Side-chain swaps in a nanobody against a DUF982 protein

The target is a DUF982 domain-containing protein from Rhizobiaceae, possibly one domain of it.

Target sequence: MSTLVIESDFTVAWKVPVQVRVGRGFVESVRGPEEGLQYLSYRWPVTSGTCYDEARLKCLRALQKRFPCEAARDAFILAAQEARMLAS

Starting nanobody, numbered sequentially along the chain: EVQLVESGGGLVQPGGSLRLSCAASGSTISTNLVAWYRQAPGKGRELVAGIVFKDNTFYADSVKGRFTISRDNAKNTLYLQMNSLRPEDTAVYYCAFYKFIPSRNTVRVYWGQGTLVTVSS

Predicted complex (target, then binder):
Amino acid sequence: MSTLVIESDFTVAWKVPVQVRVGRGFVESVRGPEEGLQYLSYRWPVTSGTCYDEARLKCLRALQKRFPCEAARDAFILAAQEARMLAS
Amino acid sequence: EVQLVESGGGLVQPGGSLRLSCAASGSTISTNLVAWYRQAPGKGRELVAGIVFKDNTFYADSVKGRFTISRDNAKNTLYLQMNSLRPEDTAVYYCAFYKFIPSRNTVRVYWGQGTLVTVSS
Repeated sequence: MSTLVIESDFTVAWKVPVQVRVGRGFVESVRGPEEGLQYLSYRWPVTSGTCYDEARLKCLRALQKRFPCEAARDAFILAAQEARMLAS
Repeated sequence: EVQLVESGGGLVQPGGSLRLSCAASGSTISTNLVAWYRQAPGKGRELVAGIVFKDNTFYADSVKGRFTISRDNAKNTLYLQMNSLRPEDTAVYYCAFYKFIPSRNTVRVYWGQGTLVTVSS
């Protein structure tokens, strides 16, 4: 019979959200690596490229508590710039 | 609260196959990050495979083409099909569930107790 082991909760919010625009839509705030990974997975115009790959990996690793959350923000910004989605 | 029950481990010869299961209760796993990790003797715990959101999968390079992660949302169960097993796949395999808590911008991680897989002749 397996025993469940719980780790303490950890924060996955960026201090300053990243502002993006998907296509011709409104500017949207991305608040952390979970939301970032949602955008990268389902709302990105092209799911390829060096910055895209790095952002996807680093946001995932941040959710696993294996990479710094704010450093994943840096990678996400670069991917948004690569995709011409960065709004500010 | 969330409970994870792993099963399917055992002793198998090189080249053999095993299917691991992780039955979850207390929360749905369909929209969260779920993963298999393994820990070989004297080593750290490493990611094997995962699914995030609906169907976005990822694999460690060492298992690509040999292992397949899948999820049955109706049974709230995560699977790992392990084919072409090698002695270096010997490890305790853990199911992990990363529950997102959007209102608090936090993640809560739940681990099973693990299931031993031994690949030996």

All structures are modeled rather than measured, so every effect on binding is a prediction.

D55F+N56K, in CDR2, is predicted to be strongly unfavorable for binding. In the starting design, D55 grazes target Y42, and N56 hydrogen-bonds to target S41 and R56. The variant cannot be placed reliably on the target. A lysine beside target R56 may be repelled, but neither swap is tested alone.

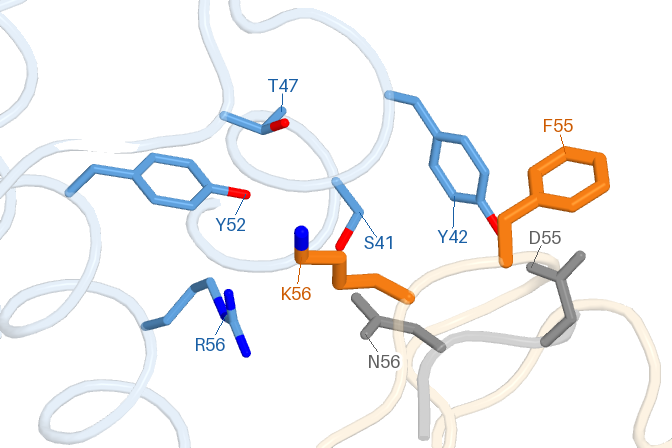
Close-up of D55F+N56K near target S41, Y42 and R56, with old side chains in gray, new ones in orange and target residues in blue. Each close-up shows one of several predicted models, with close polar atoms joined by dashes; only those that persist from model to model count as bonds in the text.

Relative to the incumbent, still the starting design, F53V makes the predicted interaction much weaker. The F53 ring in CDR2 lies against target E34, L37, Q38 and Y42. Valine yields no dependable model of the complex, probably because it is too small to cover this patch.

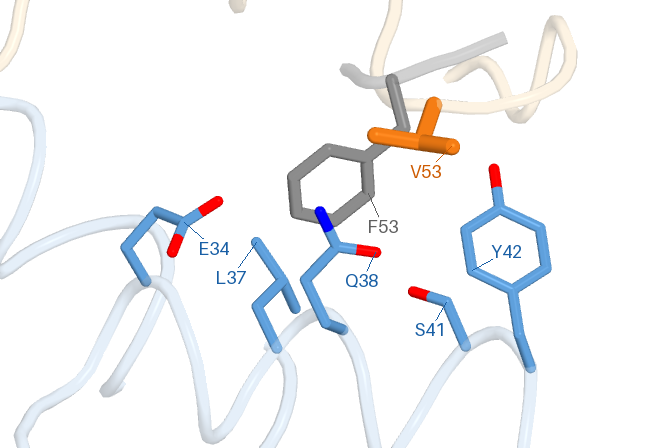
F53V near target E34, L37, Q38 and Y42, with the variant laid onto the earlier design's pose.

After N56L, the binder is expected to show a large gain in affinity. Leucine trades the hydrogen bonds to target S41 and R56 for contact with target L37. Binder F58 also reaches target Q64, while binder L33 leaves target L60. Nonpolar contact appears to be worth more here than the hydrogen bonds. This variant becomes the incumbent.

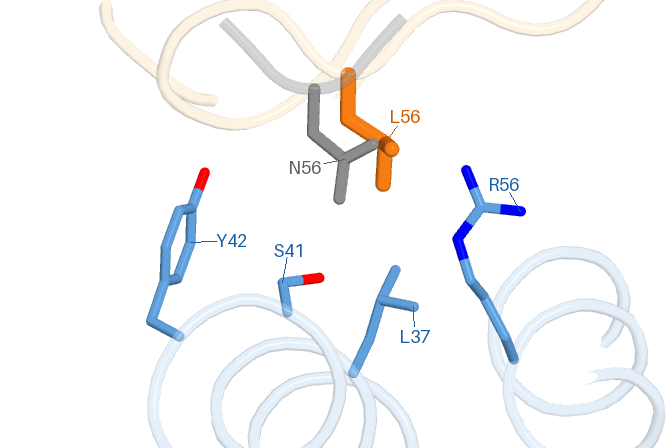
N56L beside target L37, S41 and R56.

Versus the incumbent, the F58D+N105Y variant is predicted to be the stronger binder. In CDR2, F58 rests against target L60 and Q64, whereas D58 touches L57 and L60 and forms salt bridges with target R61 and R66. In CDR3, Y105 keeps the asparagine's backbone hydrogen bond to target V12 and its contact with A13, and adds contact with target R31 and E35, hydrogen-bonding to the latter. Binder L33 and V52 now meet target L60, though binder Y37 loses its hydrogen bond to Q64. Charge pairing and the tyrosine's reach could each contribute, and both swaps are carried forward.

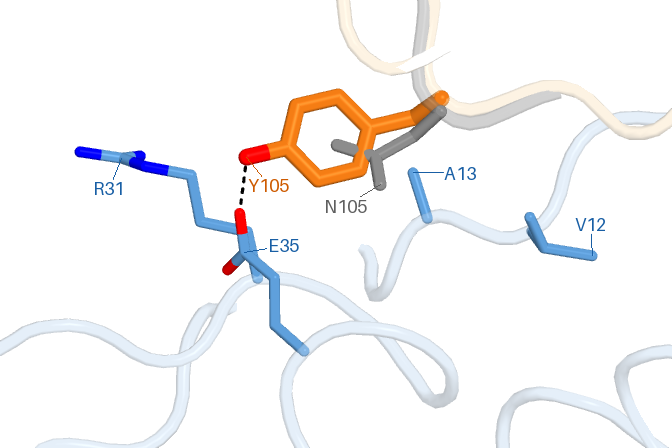
N105Y beside target V12, A13, R31 and E35.

The predicted binding outcome for Y110I, compared with the new incumbent, is a wash. Y110 in CDR3 only brushes target V5 and I6, and isoleucine makes no lasting contact, so there seems to be little to lose. Tyrosine stays.

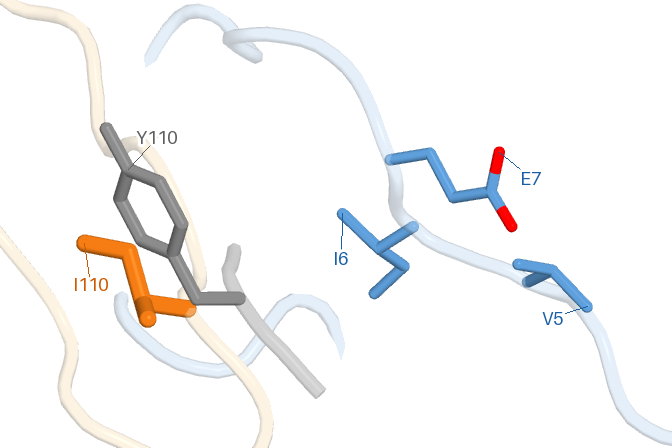
Y110I near target V5, I6 and E7.

Y110F is predicted to be neutral for binding. Without the hydroxyl, the ring settles against target L4 and I6, but the closer contact brings no evident benefit. The incumbent is unchanged.

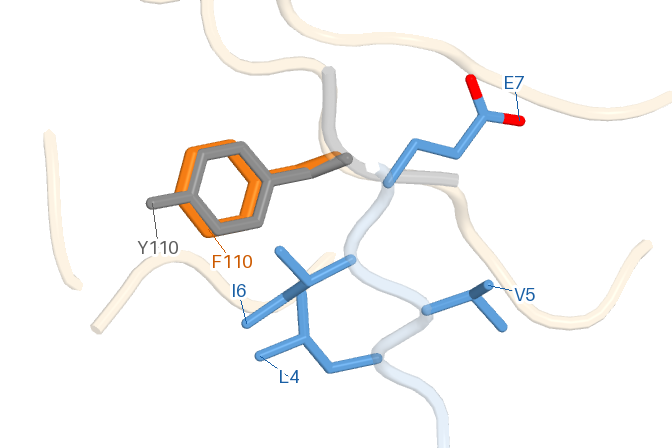
Y110F near target L4, V5 and I6.

Relative to the incumbent, V107M makes the modeled interaction neither stronger nor weaker. Both CDR3 residues form a backbone hydrogen bond with target F10 and lie against F10 and V12; methionine also extends to target L63. The shared contacts may be what counts, and valine is retained.

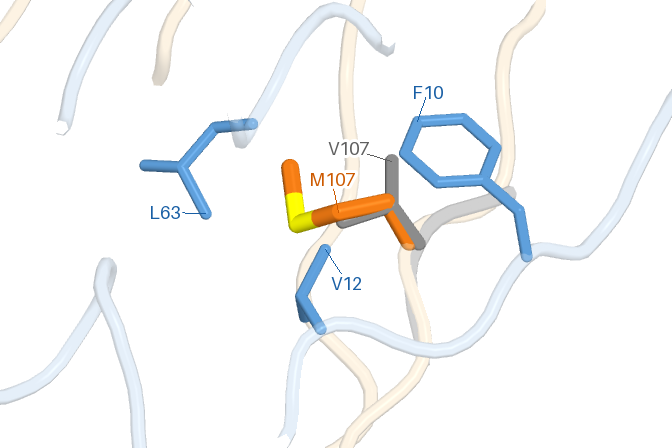
V107M among target F10, V12 and L63.

After F100N, the binder is expected to show a large loss in affinity. F100 in CDR3 covers target V12 and E34, while asparagine holds no stable contact. Binder T106 and V107 also lose side-chain contact with target F10 and V12, respectively, and a new salt bridge from binder R104 to target E34 does not compensate. The ring probably helps seat the surrounding loop. The swap is dropped.

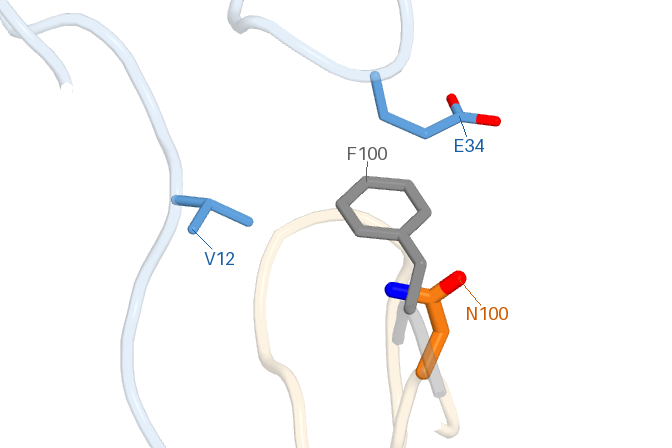
F100N near target V12 and E34.

Versus the incumbent, the L33V variant is predicted to bind more tightly. Leucine and valine at this CDR1 position both touch target L60, L63 and Q64, and binder K54 gains contact with target Y42. The smaller side chain may fit more comfortably, though the contacts do not clearly explain the gain. L33V joins the incumbent.

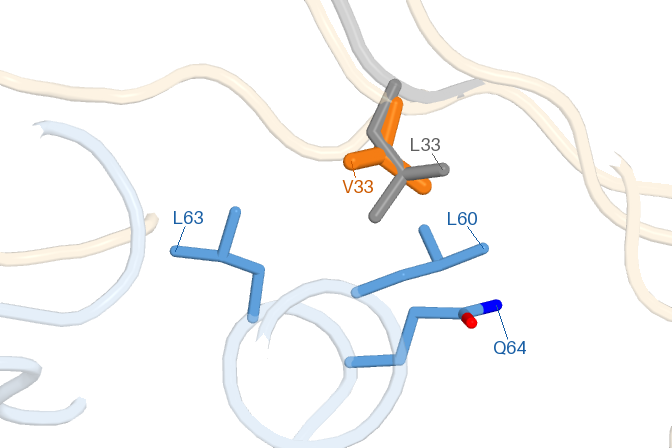
L33V against target L60, L63 and Q64.

The predicted binding outcome for V33F, compared with this incumbent, is a large loss. Phenylalanine keeps target L60 but loses L63 and Q64. With valine ahead of leucine and far ahead of phenylalanine, the space appears to suit a compact side chain. Valine stays.

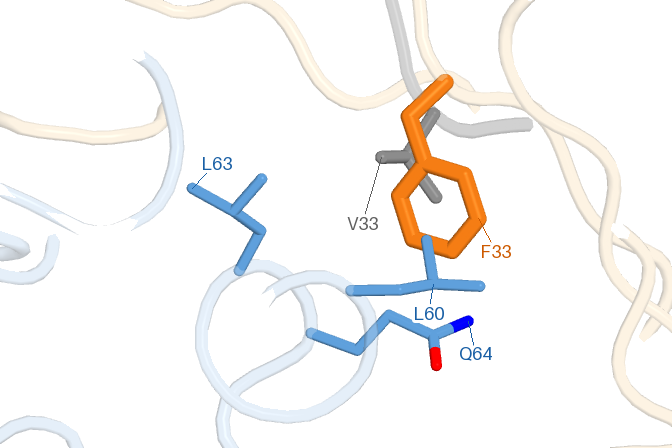
V33F near target L60, L63 and Q64.

F100R is predicted to be strongly unfavorable for binding. Arginine forms a salt bridge with target E34 but gives up the ring's contact with target V12, and binder contacts shift around the target's N-terminus. As with asparagine, the loss of nonpolar cover over V12 is a plausible cause, and charge pairing does not make up for it. F100 is kept.

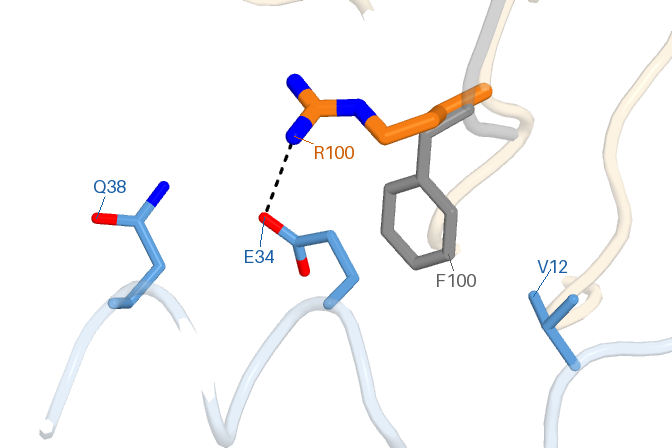
F100R near target V12, E34 and Q38.

Relative to the incumbent, D58I+Y98H makes the predicted interaction much weaker. Isoleucine touches target R56 and L57 but forfeits the salt bridges to R61 and R66. In CDR3, Y98 leans on target Q64, whereas histidine hydrogen-bonds to it and also touches L63. Binder V33 loses both L63 and Q64. The missing salt bridges are a likely cost, but histidine may also disturb the fit. Neither swap is kept.

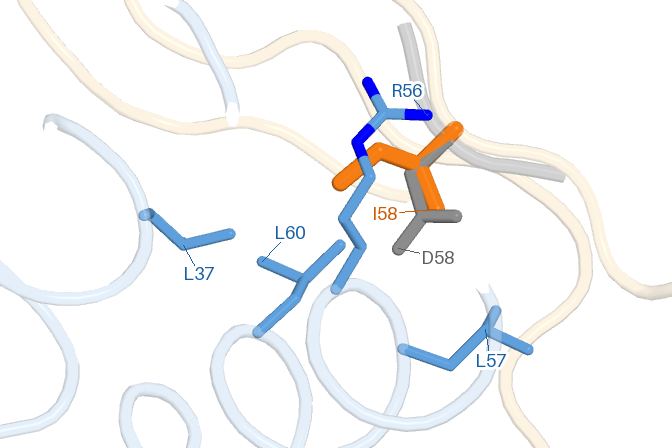
D58I near target R56, L57 and L60, with the old binder laid onto the new pose.

After Y98N, the binder is expected to show parity in affinity with the incumbent. Asparagine replaces the ring's contact with target Q64 by a hydrogen bond to the backbone of target L63. Binder Y110 and W111 lose some contacts with target L4, V5 and E7, without evident net cost. An aromatic ring seems dispensable at position 98, though the incumbent keeps it.

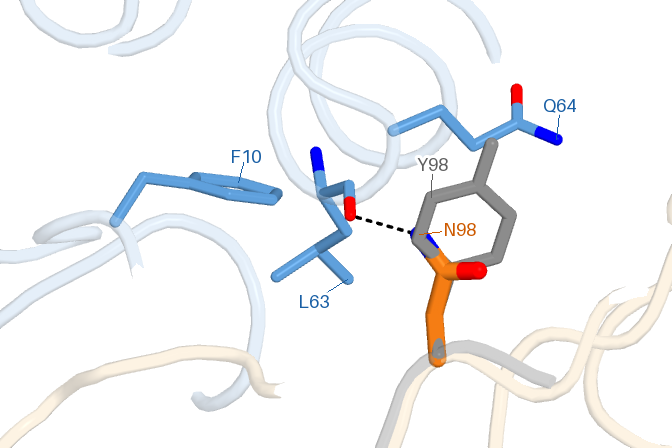
Y98N near target L63 and Q64.

Versus the incumbent, the Y105Q variant is predicted to be an equally good binder. Glutamine preserves the backbone hydrogen bond to target V12, the contacts with A13 and R31, and the hydrogen bond to E35, although the fit against E35 is less close. Reach and hydrogen bonding may matter more here than the ring. Tyrosine remains.

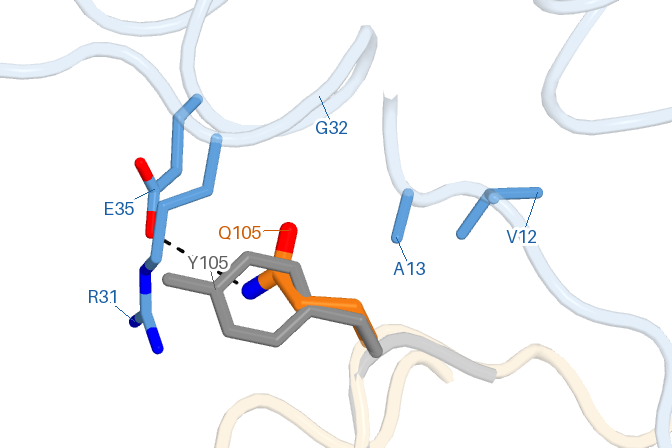
Y105Q beside target V12, A13, R31 and E35.

The predicted binding outcome for Y98D+F100L, compared with the incumbent, is a large loss. Aspartate gives up target Q64 and only skims L63, while leucine keeps target E34 but loses V12. That missing V12 contact recurs in the other F100 swaps, which points to position 100, although burying a charge at 98 could also be costly. Both swaps are dropped.

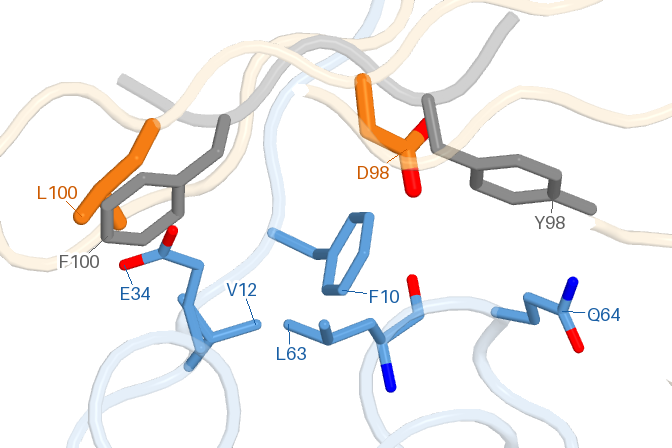
Y98D+F100L near target V12, E34, L63 and Q64.

V52S+L56Q, in CDR2, is predicted to be unfavorable for binding. V52 rests on target L60, whereas serine only grazes L37 and L60. In the incumbent, L56 lies against target R56 and L60, and glutamine does the same with a polar side chain. Both swaps plausibly weaken the nonpolar cover over L60, and their effects cannot be separated. The incumbent stands.

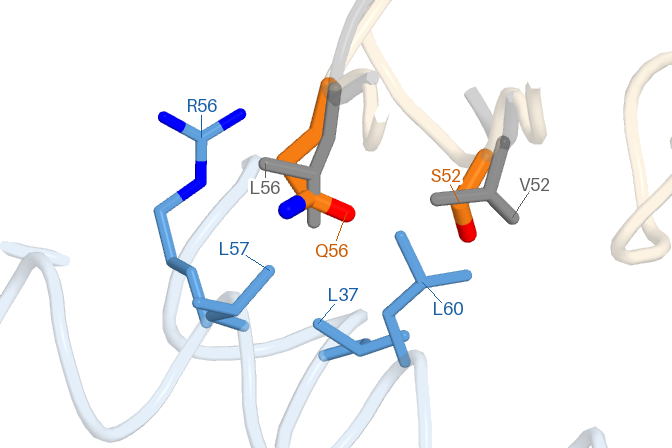
V52S+L56Q near target L37, R56 and L60.

The best design overall carries L33V+N56L+F58D+N105Y. It is predicted to bind far more strongly than the starting nanobody, and its interface is modeled with confidence.

Final sequence: EVQLVESGGGLVQPGGSLRLSCAASGSTISTNVVAWYRQAPGKGRELVAGIVFKDLTDYADSVKGRFTISRDNAKNTLYLQMNSLRPEDTAVYYCAFYKFIPSRYTVRVYWGQGTLVTVSS

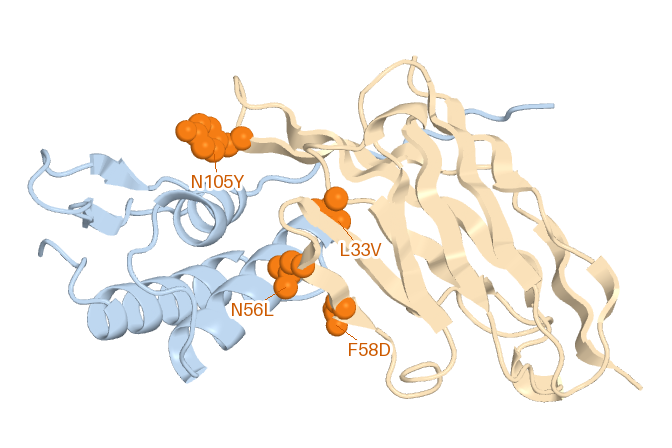
The final complex, with the target in pale blue, the binder in pale orange and the side chains that differ from the start as orange spheres.

Against the target's helices, the predictions favor nonpolar binder side chains of the right size: a large ring at 53 against target L37, Q38 and Y42, a compact valine at 33 against L60, L63 and Q64, and leucine at 56 beside L60. Valine at 52 and an aspartate at 58, paired with target R61 and R66, also appear to suit this surface, though both are tested only in double swaps.

Along the target's N-terminal stretch, the models favor a CDR3 that lies alongside the chain, with backbone hydrogen bonds from binder positions 105, 107 and 109, and from framework W111, to target V12, F10, E7 and V5. The binder's phenylalanine at 100 covers target V12, while tyrosine or glutamine at 105 reaches target E35. Positions 107 and 110 accept the nonpolar alternatives tried, and 98 accepts asparagine. The predictions argue against shrinking F53, placing a bulky ring at 33, making 52 and 56 polar together, or replacing F100, even in exchange for a salt bridge.